The binder covers a mostly helical surface of a STAS domain-containing protein from Gammaproteobacteria. One stretch presents a leucine beside a lysine and an arginine, another is rich in serines and acidic residues, and a third mixes glutamates with nonpolar side chains, including a proline. The binder is a nanobody (VHH), and each chain is numbered sequentially, without an antibody scheme. All structures and outcomes here are computed predictions, untested by experiment.

Target: MNKGQIFVGETDGNYLIKMNGDVRVTLCASLNHYVERIFTNRNVKNVLVDLLETEGVDSTTLGLLTKLALSSKRLFGVAPLLFCDNPGILRTLESMSLDEIFSIIDQPSTASGVEGGLEELPCDNCDEEEARRSVLEAHRLLVEINPQCEAEFIDLIHYLEDEVNKQF

Starting nanobody and first lead: QLQLVESGGGLVQAGGSLRLSCTASGSSNGMGWFRQGPGKEREFVASIKVRNGRTYYVDSVKGRFTISRDNAKNTLYLQMNSLKSEDTAVYYCAAFRIVEGSRTRHWGKGTRVTVSS

The two are predicted to dock like this:
Amino acid sequence: MNKGQIFVGETDGNYLIKMNGDVRVTLCASLNHYVERIFTNRNVKNVLVDLLETEGVDSTTLGLLTKLALSSKRLFGVAPLLFCDNPGILRTLESMSLDEIFSIIDQPSTASGVEGGLEELPCDNCDEEEARRSVLEAHRLLVEINPQCEAEFIDLIHYLEDEVNKQF
Amino acid sequence: QLQLVESGGGLVQAGGSLRLSCTASGSSNGMGWFRQGPGKEREFVASIKVRNGRTYYVDSVKGRFTISRDNAKNTLYLQMNSLKSEDTAVYYCAAFRIVEGSRTRHWGKGTRVTVSS
Repeated sequence: MNKGQIFVGETDGNYLIKMNGDVRVTLCASLNHYVERIFTNRNVKNVLVDLLETEGVDSTTLGLLTKLALSSKRLFGVAPLLFCDNPGILRTLESMSLDEIFSIIDQPSTASGVEGGLEELPCDNCDEEEARRSVLEAHRLLVEINPQCEAEFIDLIHYLEDEVNKQF
Repeated sequence: QLQLVESGGGLVQAGGSLRLSCTASGSSNGMGWFRQGPGKEREFVASIKVRNGRTYYVDSVKGRFTISRDNAKNTLYLQMNSLKSEDTAVYYCAAFRIVEGSRTRHWGKGTRVTVSS
């Protein structure tokens, strides 16, 4: 699998997050930070997640995408779009109910509304504490909307809750 | 405000069967069953997604329990076969809704299942 990369861009309230390769937890703090930055903007018109070149996503990334979709709808009334035509990735998204919170489009003909070059999110600026908080938040969200995952993730969630409390 | 009413609990001998029912007053994105045994935390048992009918089970009940839903009646069922003493619990119906980006989980009052040896 190719190394995971996340590229982002914005034009006139149209936000694009493009994921290439095998996207892993090492990017989670940067992704979460960018997602939070979107939420501070009053003029969000569209949110698009492009997974057409995605080869893999982990549960943390799925949880942060869940956060993005739910918050976009709650804060801005924006139903986010998701581009994906890979059957394996589609099955992964559906297993975690992302098909219920994104409008998934499998035809690559739609323009993003984002012009100019995209910016790559860094993977080496991650504070270990920020990464742990992002992992915890992501998995809490996944379990909340996917109760079948509770047994799988509850030990991880409890472990991370204990680690976060020790730091403060 | 979604209302959930369970029925079908009772006393049964090990190896026996029970069928739980849960009637919902409205729609949801998914429904499921949870249980809480004596001195234990509430745990997931089974769920079904309303949109596509996909079902999920905790490993300890696979092959013994079957979840199903009657869409016309807004009624969720749990057929419990080959019951064991460790299945003794209060069984709660749950429904999961996502409305305008907000997530809510709704619970019934529970129905008691006791499996005697």

## Mutant 1: position 96

Changing the binder's phenylalanine 96 to tyrosine comes out far behind the start in the prediction. Phe96 rests against target Pro147, a favorable pairing of aromatic and proline rings, whereas the mutant cannot be placed reliably. The added hydroxyl may be hard to accommodate.

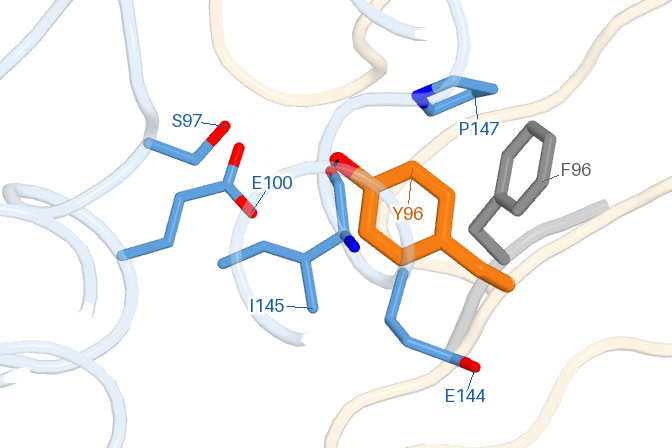
Phenylalanine 96 (old side chain, gray) to tyrosine (new, orange), with target residues including Ile145 and Pro147 in blue. In every panel, a dashed line is a polar contact in that particular model; the discussion ignores those that don't recur across predictions.

## Mutant 2: position 51

Arginine 51 to asparagine falls far behind in the prediction. Arg51 donates a hydrogen bond to the backbone of target Asp99, and with asparagine no dependable complex emerges. The shorter, neutral side chain probably serves this acidic stretch poorly.

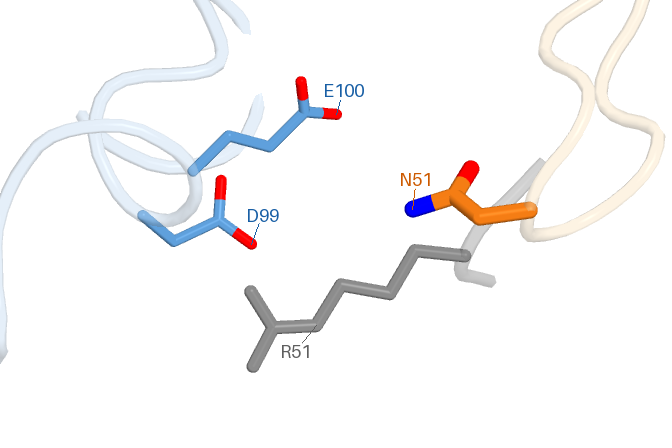
Arginine 51 to asparagine, with target Asp99 and Glu100.

## Mutant 3: position 101

Glycine 101 to alanine comes out about level and is not kept. Glycine's backbone hydrogen bonds to target Arg74, while alanine only grazes Arg74 and Glu144. Among other shifts, binder Asn29 loses its hydrogen bond to target Glu100, and binder Thr104 gains one to target Glu144. Losses and gains seem to cancel.

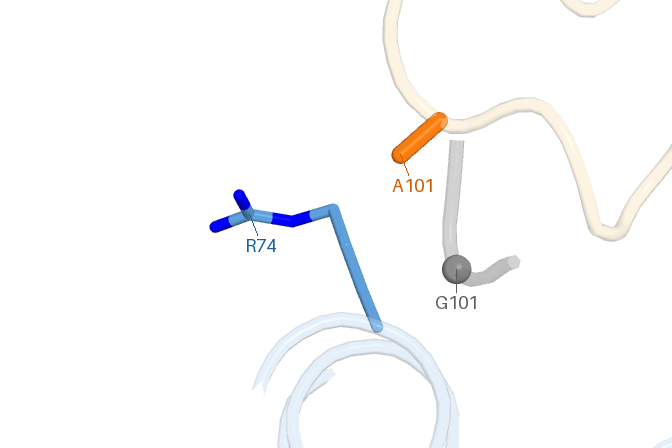
Glycine 101 to alanine beside target Arg74, with the old binder laid onto the new pose.

## Mutant 4: position 100

Mutating the binder's glutamate 100 to leucine leaves it far behind in the prediction. The glutamate merely brushes target Lys73 and Arg74, yet the mutant has no well-defined placement. Direct contacts explain little here, though a nonpolar group may be unwelcome beside these charges.

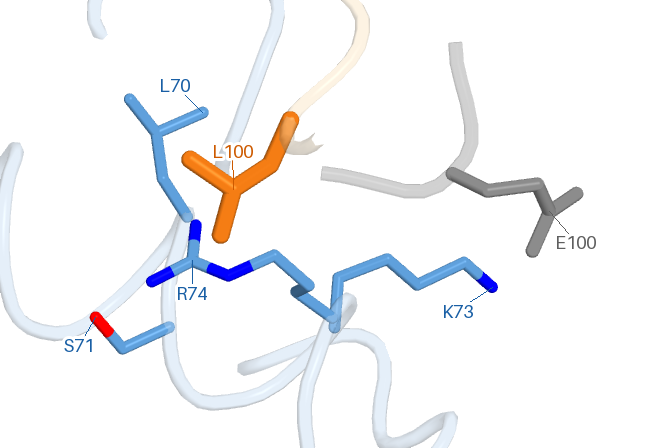
Glutamate 100 to leucine near target Lys73 and Arg74, with the mutant laid onto the earlier pose.

## Mutant 5: positions 51 and 96

Arginine 51 to serine and phenylalanine 96 to isoleucine together come out far behind. The original residues engage target Asp99 and Pro147, respectively, and the mutant's docking is too uncertain to read. Either mutation, or both, could be responsible.

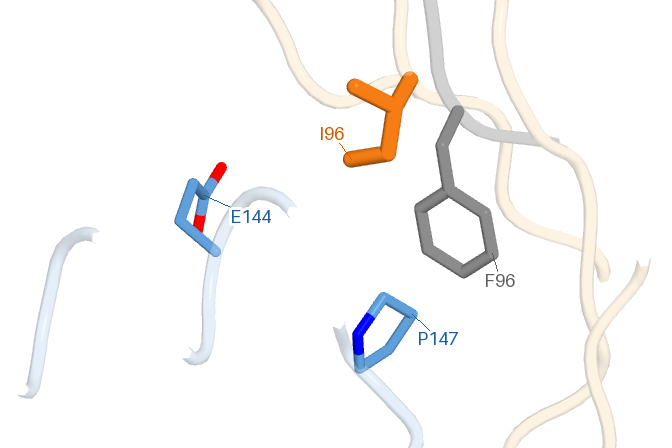
Phenylalanine 96 to isoleucine, with target Glu144 and Pro147.

## Mutant 6: position 49

The prediction puts lysine 49 to asparagine far behind. Lys49 makes only glancing contact with target Ser97 and Glu100, but without it the binder finds no convincing position. Its positive charge may matter near this acidic patch more than its sparse contacts suggest.

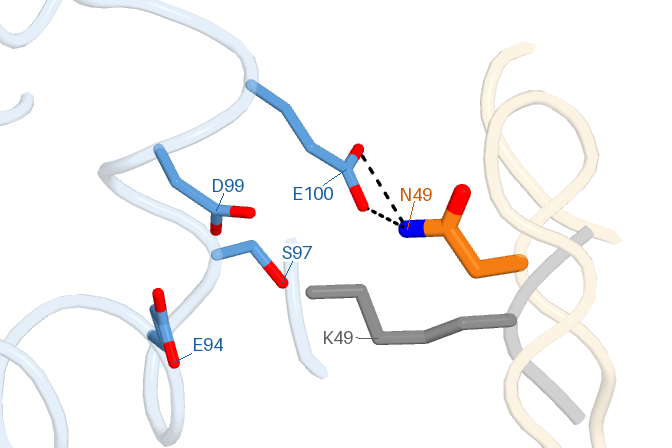
Lysine 49 to asparagine, with target Glu94, Ser97, Asp99 and Glu100.

## Mutant 7: positions 100 and 102

Glutamate 100 to asparagine, combined with serine 102 to tyrosine, comes out ahead in the prediction and becomes the current lead. Asn100 stays as loosely associated with target Lys73 and Arg74 as the glutamate. Tyr102, however, lies against Arg74, which serine scarcely reaches, and binder Ile98 gains contact with target Ile145. An aromatic ring is a good partner for arginine's flat, charged end, so tyrosine is a plausible contributor, although neither mutation is tested alone.

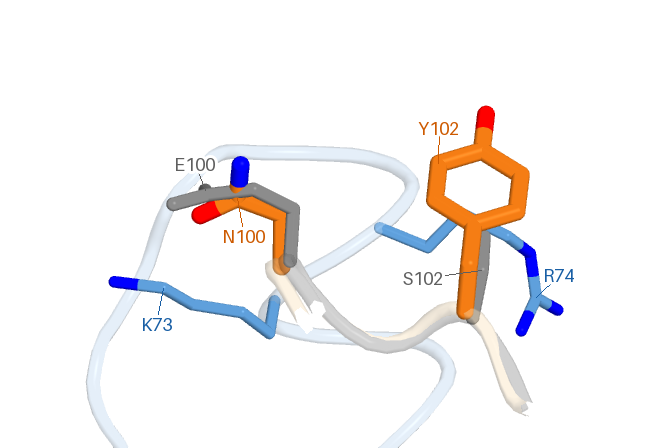
Glutamate 100 to asparagine and serine 102 to tyrosine, with target Lys73 and Arg74.

## Mutant 8: position 101

Glycine 101 to histidine lands far behind the current lead. Where glycine offers a backbone hydrogen bond to target Arg74, histidine yields no trustworthy complex. Since alanine is tolerated in the starting design, the likely difficulty is the ring's bulk.

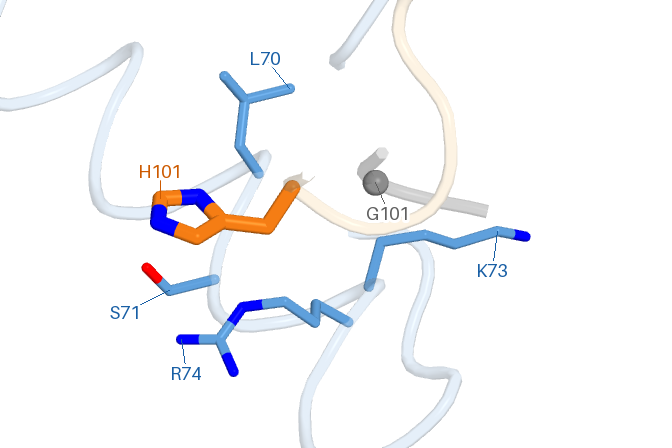
Glycine 101 to histidine, with target Leu70, Ser71, Lys73 and Arg74.

## Mutant 9: position 96

With phenylalanine 96 to histidine, the binder comes out behind in the prediction. His96 gives up the packing against target Pro147 and only skims target Glu100, which loses its hydrogen bond from binder Asn29. A smaller, more polar ring appears to cover the proline less well.

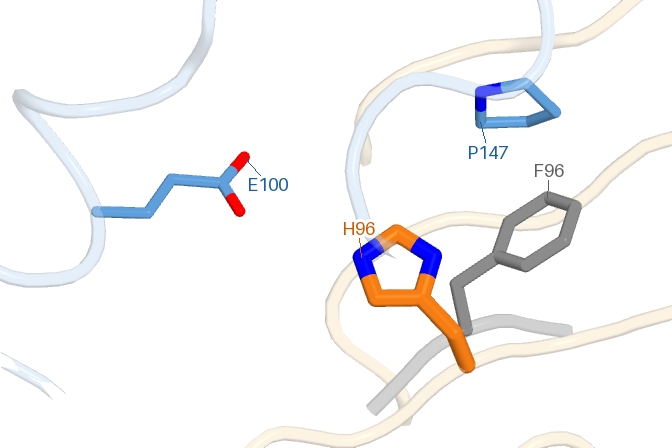
Phenylalanine 96 to histidine, with target Glu100 and Pro147.

## Mutant 10: positions 49 and 98

Lysine 49 to arginine plus isoleucine 98 to tyrosine comes out far behind. In the current lead, Lys49 hydrogen bonds to target Ser97 and the backbone of Ile145, while Ile98 nestles against target Ile101 and Ile145. The mutant has no reliable arrangement. Both replacements are larger and could crowd the interface, but their effects cannot be separated.

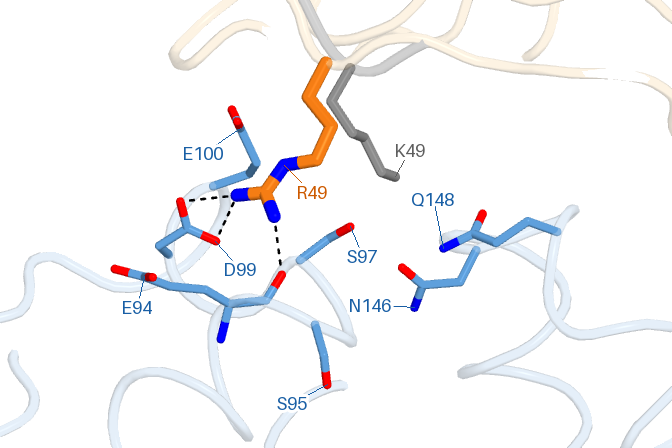
Lysine 49 to arginine, with target residues including Ser97, Asp99 and Glu100.

## Mutant 11: position 98

Isoleucine 98 to glutamate is roughly even in the prediction, so isoleucine stays. Glu98 leaves target Ile101 and Ile145 to lean on Leu70 and form a salt bridge with Lys73. Binder Asn100 gains a backbone hydrogen bond with target Arg74, while binder Asn29 loses its bond to target Glu100. With both nonpolar and basic neighbors, this position can apparently trade one interaction for another.

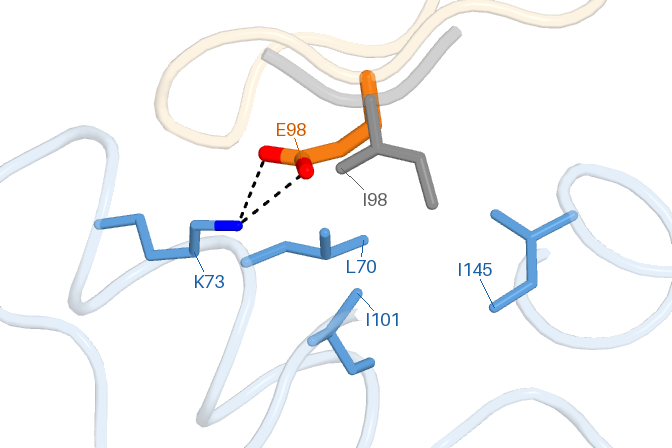
Isoleucine 98 to glutamate, with target Leu70, Lys73, Ile101 and Ile145.

## Mutant 12: position 104

Threonine 104 to serine moves ahead in the prediction and is carried forward. Neither residue touches the target consistently, so the contacts do not explain the gain.

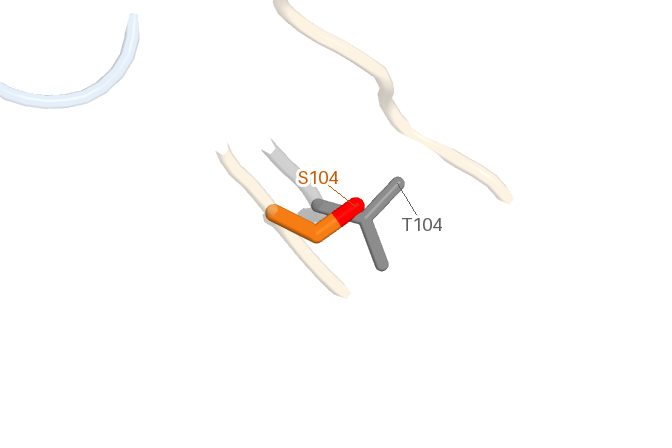
Threonine 104 to serine, with no target residue close enough to show.

## Mutant 13: position 100

Asparagine 100 to aspartate roughly ties with the current lead and is not adopted. Both side chains sit at the fringe of target Lys73 and Arg74. The added negative charge produces no salt bridge, which may be why it brings no advantage.

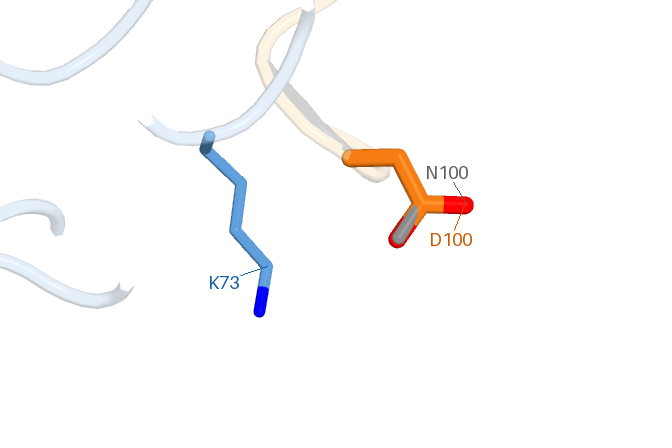
Asparagine 100 to aspartate, with target Lys73.

## Mutant 14: position 103

Arginine 103 to proline comes out far ahead in the prediction and becomes the current lead. Arg103 lies across target Leu70, Glu144 and Ile145 and forms a salt bridge with Glu144, but it also brings positive charge close to target Arg74. Proline keeps the packing while dropping both the bridge and the repulsion.

Elsewhere, binder Arg54 meets target Ser95, binder Tyr56 hydrogen bonds to that serine's backbone, and binder Arg105 settles against target Pro147. Relief of repulsion and a stiffer loop may together seat the nanobody better, outweighing the lost salt bridge.

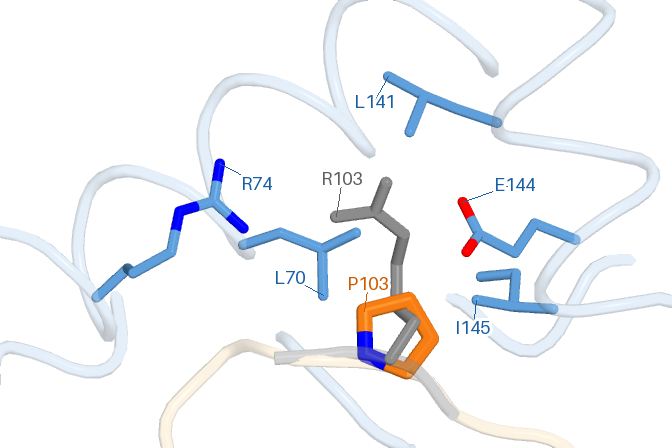
Arginine 103 to proline, with target residues including Leu70, Arg74, Glu144 and Ile145.

## Mutant 15: positions 96 and 100

Pairing phenylalanine 96 to tyrosine with asparagine 100 to aspartate puts the binder behind in the prediction. Tyr96 keeps contact with target Pro147 and adds Ile145, while Asp100, like asparagine, hardly reaches target Lys73 and Arg74. The earlier single mutants point to tyrosine as the likelier cause, perhaps because its hydroxyl costs more than the extra packing returns.

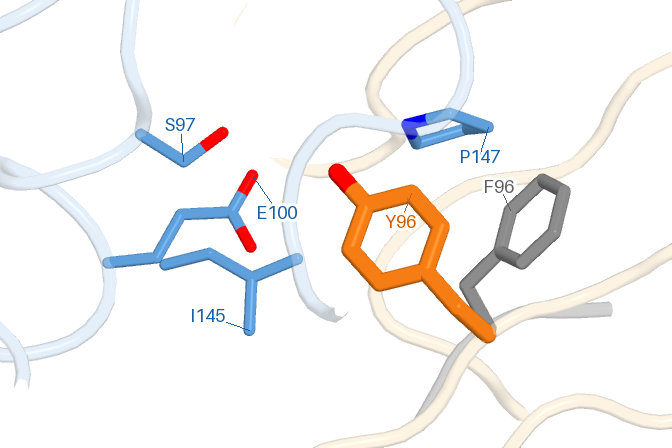
Phenylalanine 96 to tyrosine, with target Ser97, Glu100, Ile145 and Pro147.

## The overall lead and what the target favors

Mutant 14 is the best design, far ahead of the start in the prediction. It carries glutamate 100 to asparagine, serine 102 to tyrosine, arginine 103 to proline and threonine 104 to serine.

Final nanobody: QLQLVESGGGLVQAGGSLRLSCTASGSSNGMGWFRQGPGKEREFVASIKVRNGRTYYVDSVKGRFTISRDNAKNTLYLQMNSLKSEDTAVYYCAAFRIVNGYPSRHWGKGTRVTVSS

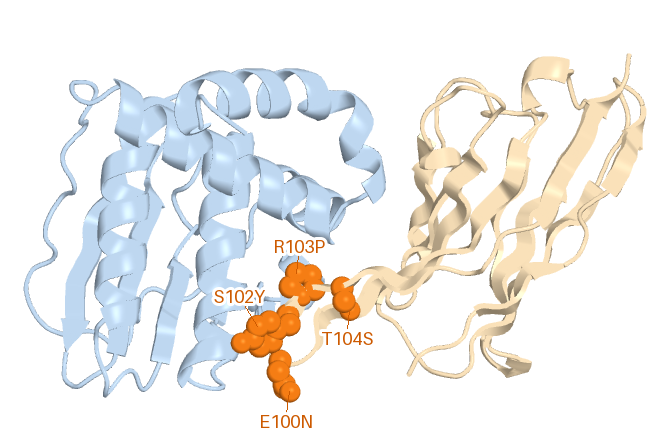
The final complex, with the target pale blue, the binder pale orange and the side chains that differ from the start as orange spheres.

The predictions favor aromatic cover over target Pro147 and Gln148, supplied by binder Phe34, Phe44, Tyr56 and Phe96. Of these, only position 96 is varied, and phenylalanine fares best. Along the acidic stretch they favor long, positive side chains: Lys49 hydrogen bonds to target Ser97, and Arg51 forms a salt bridge with target Asp99 in the final complex. Binder Asn29 and Arg105, never varied, add hydrogen bonds to target Glu100 and the backbone of Val143.

In the binder loop facing target Leu70, Arg74 and Ile145, the favored pattern is isoleucine or glutamate at 98, a polar residue at 100, a small one at 101, tyrosine at 102 (introduced only together with Asn100), proline at 103 and serine at 104. The predictions argue against short, neutral replacements at 49 and 51, polar rings at 96, leucine at 100, bulk at 101, and a positive charge at 103 beside target Arg74.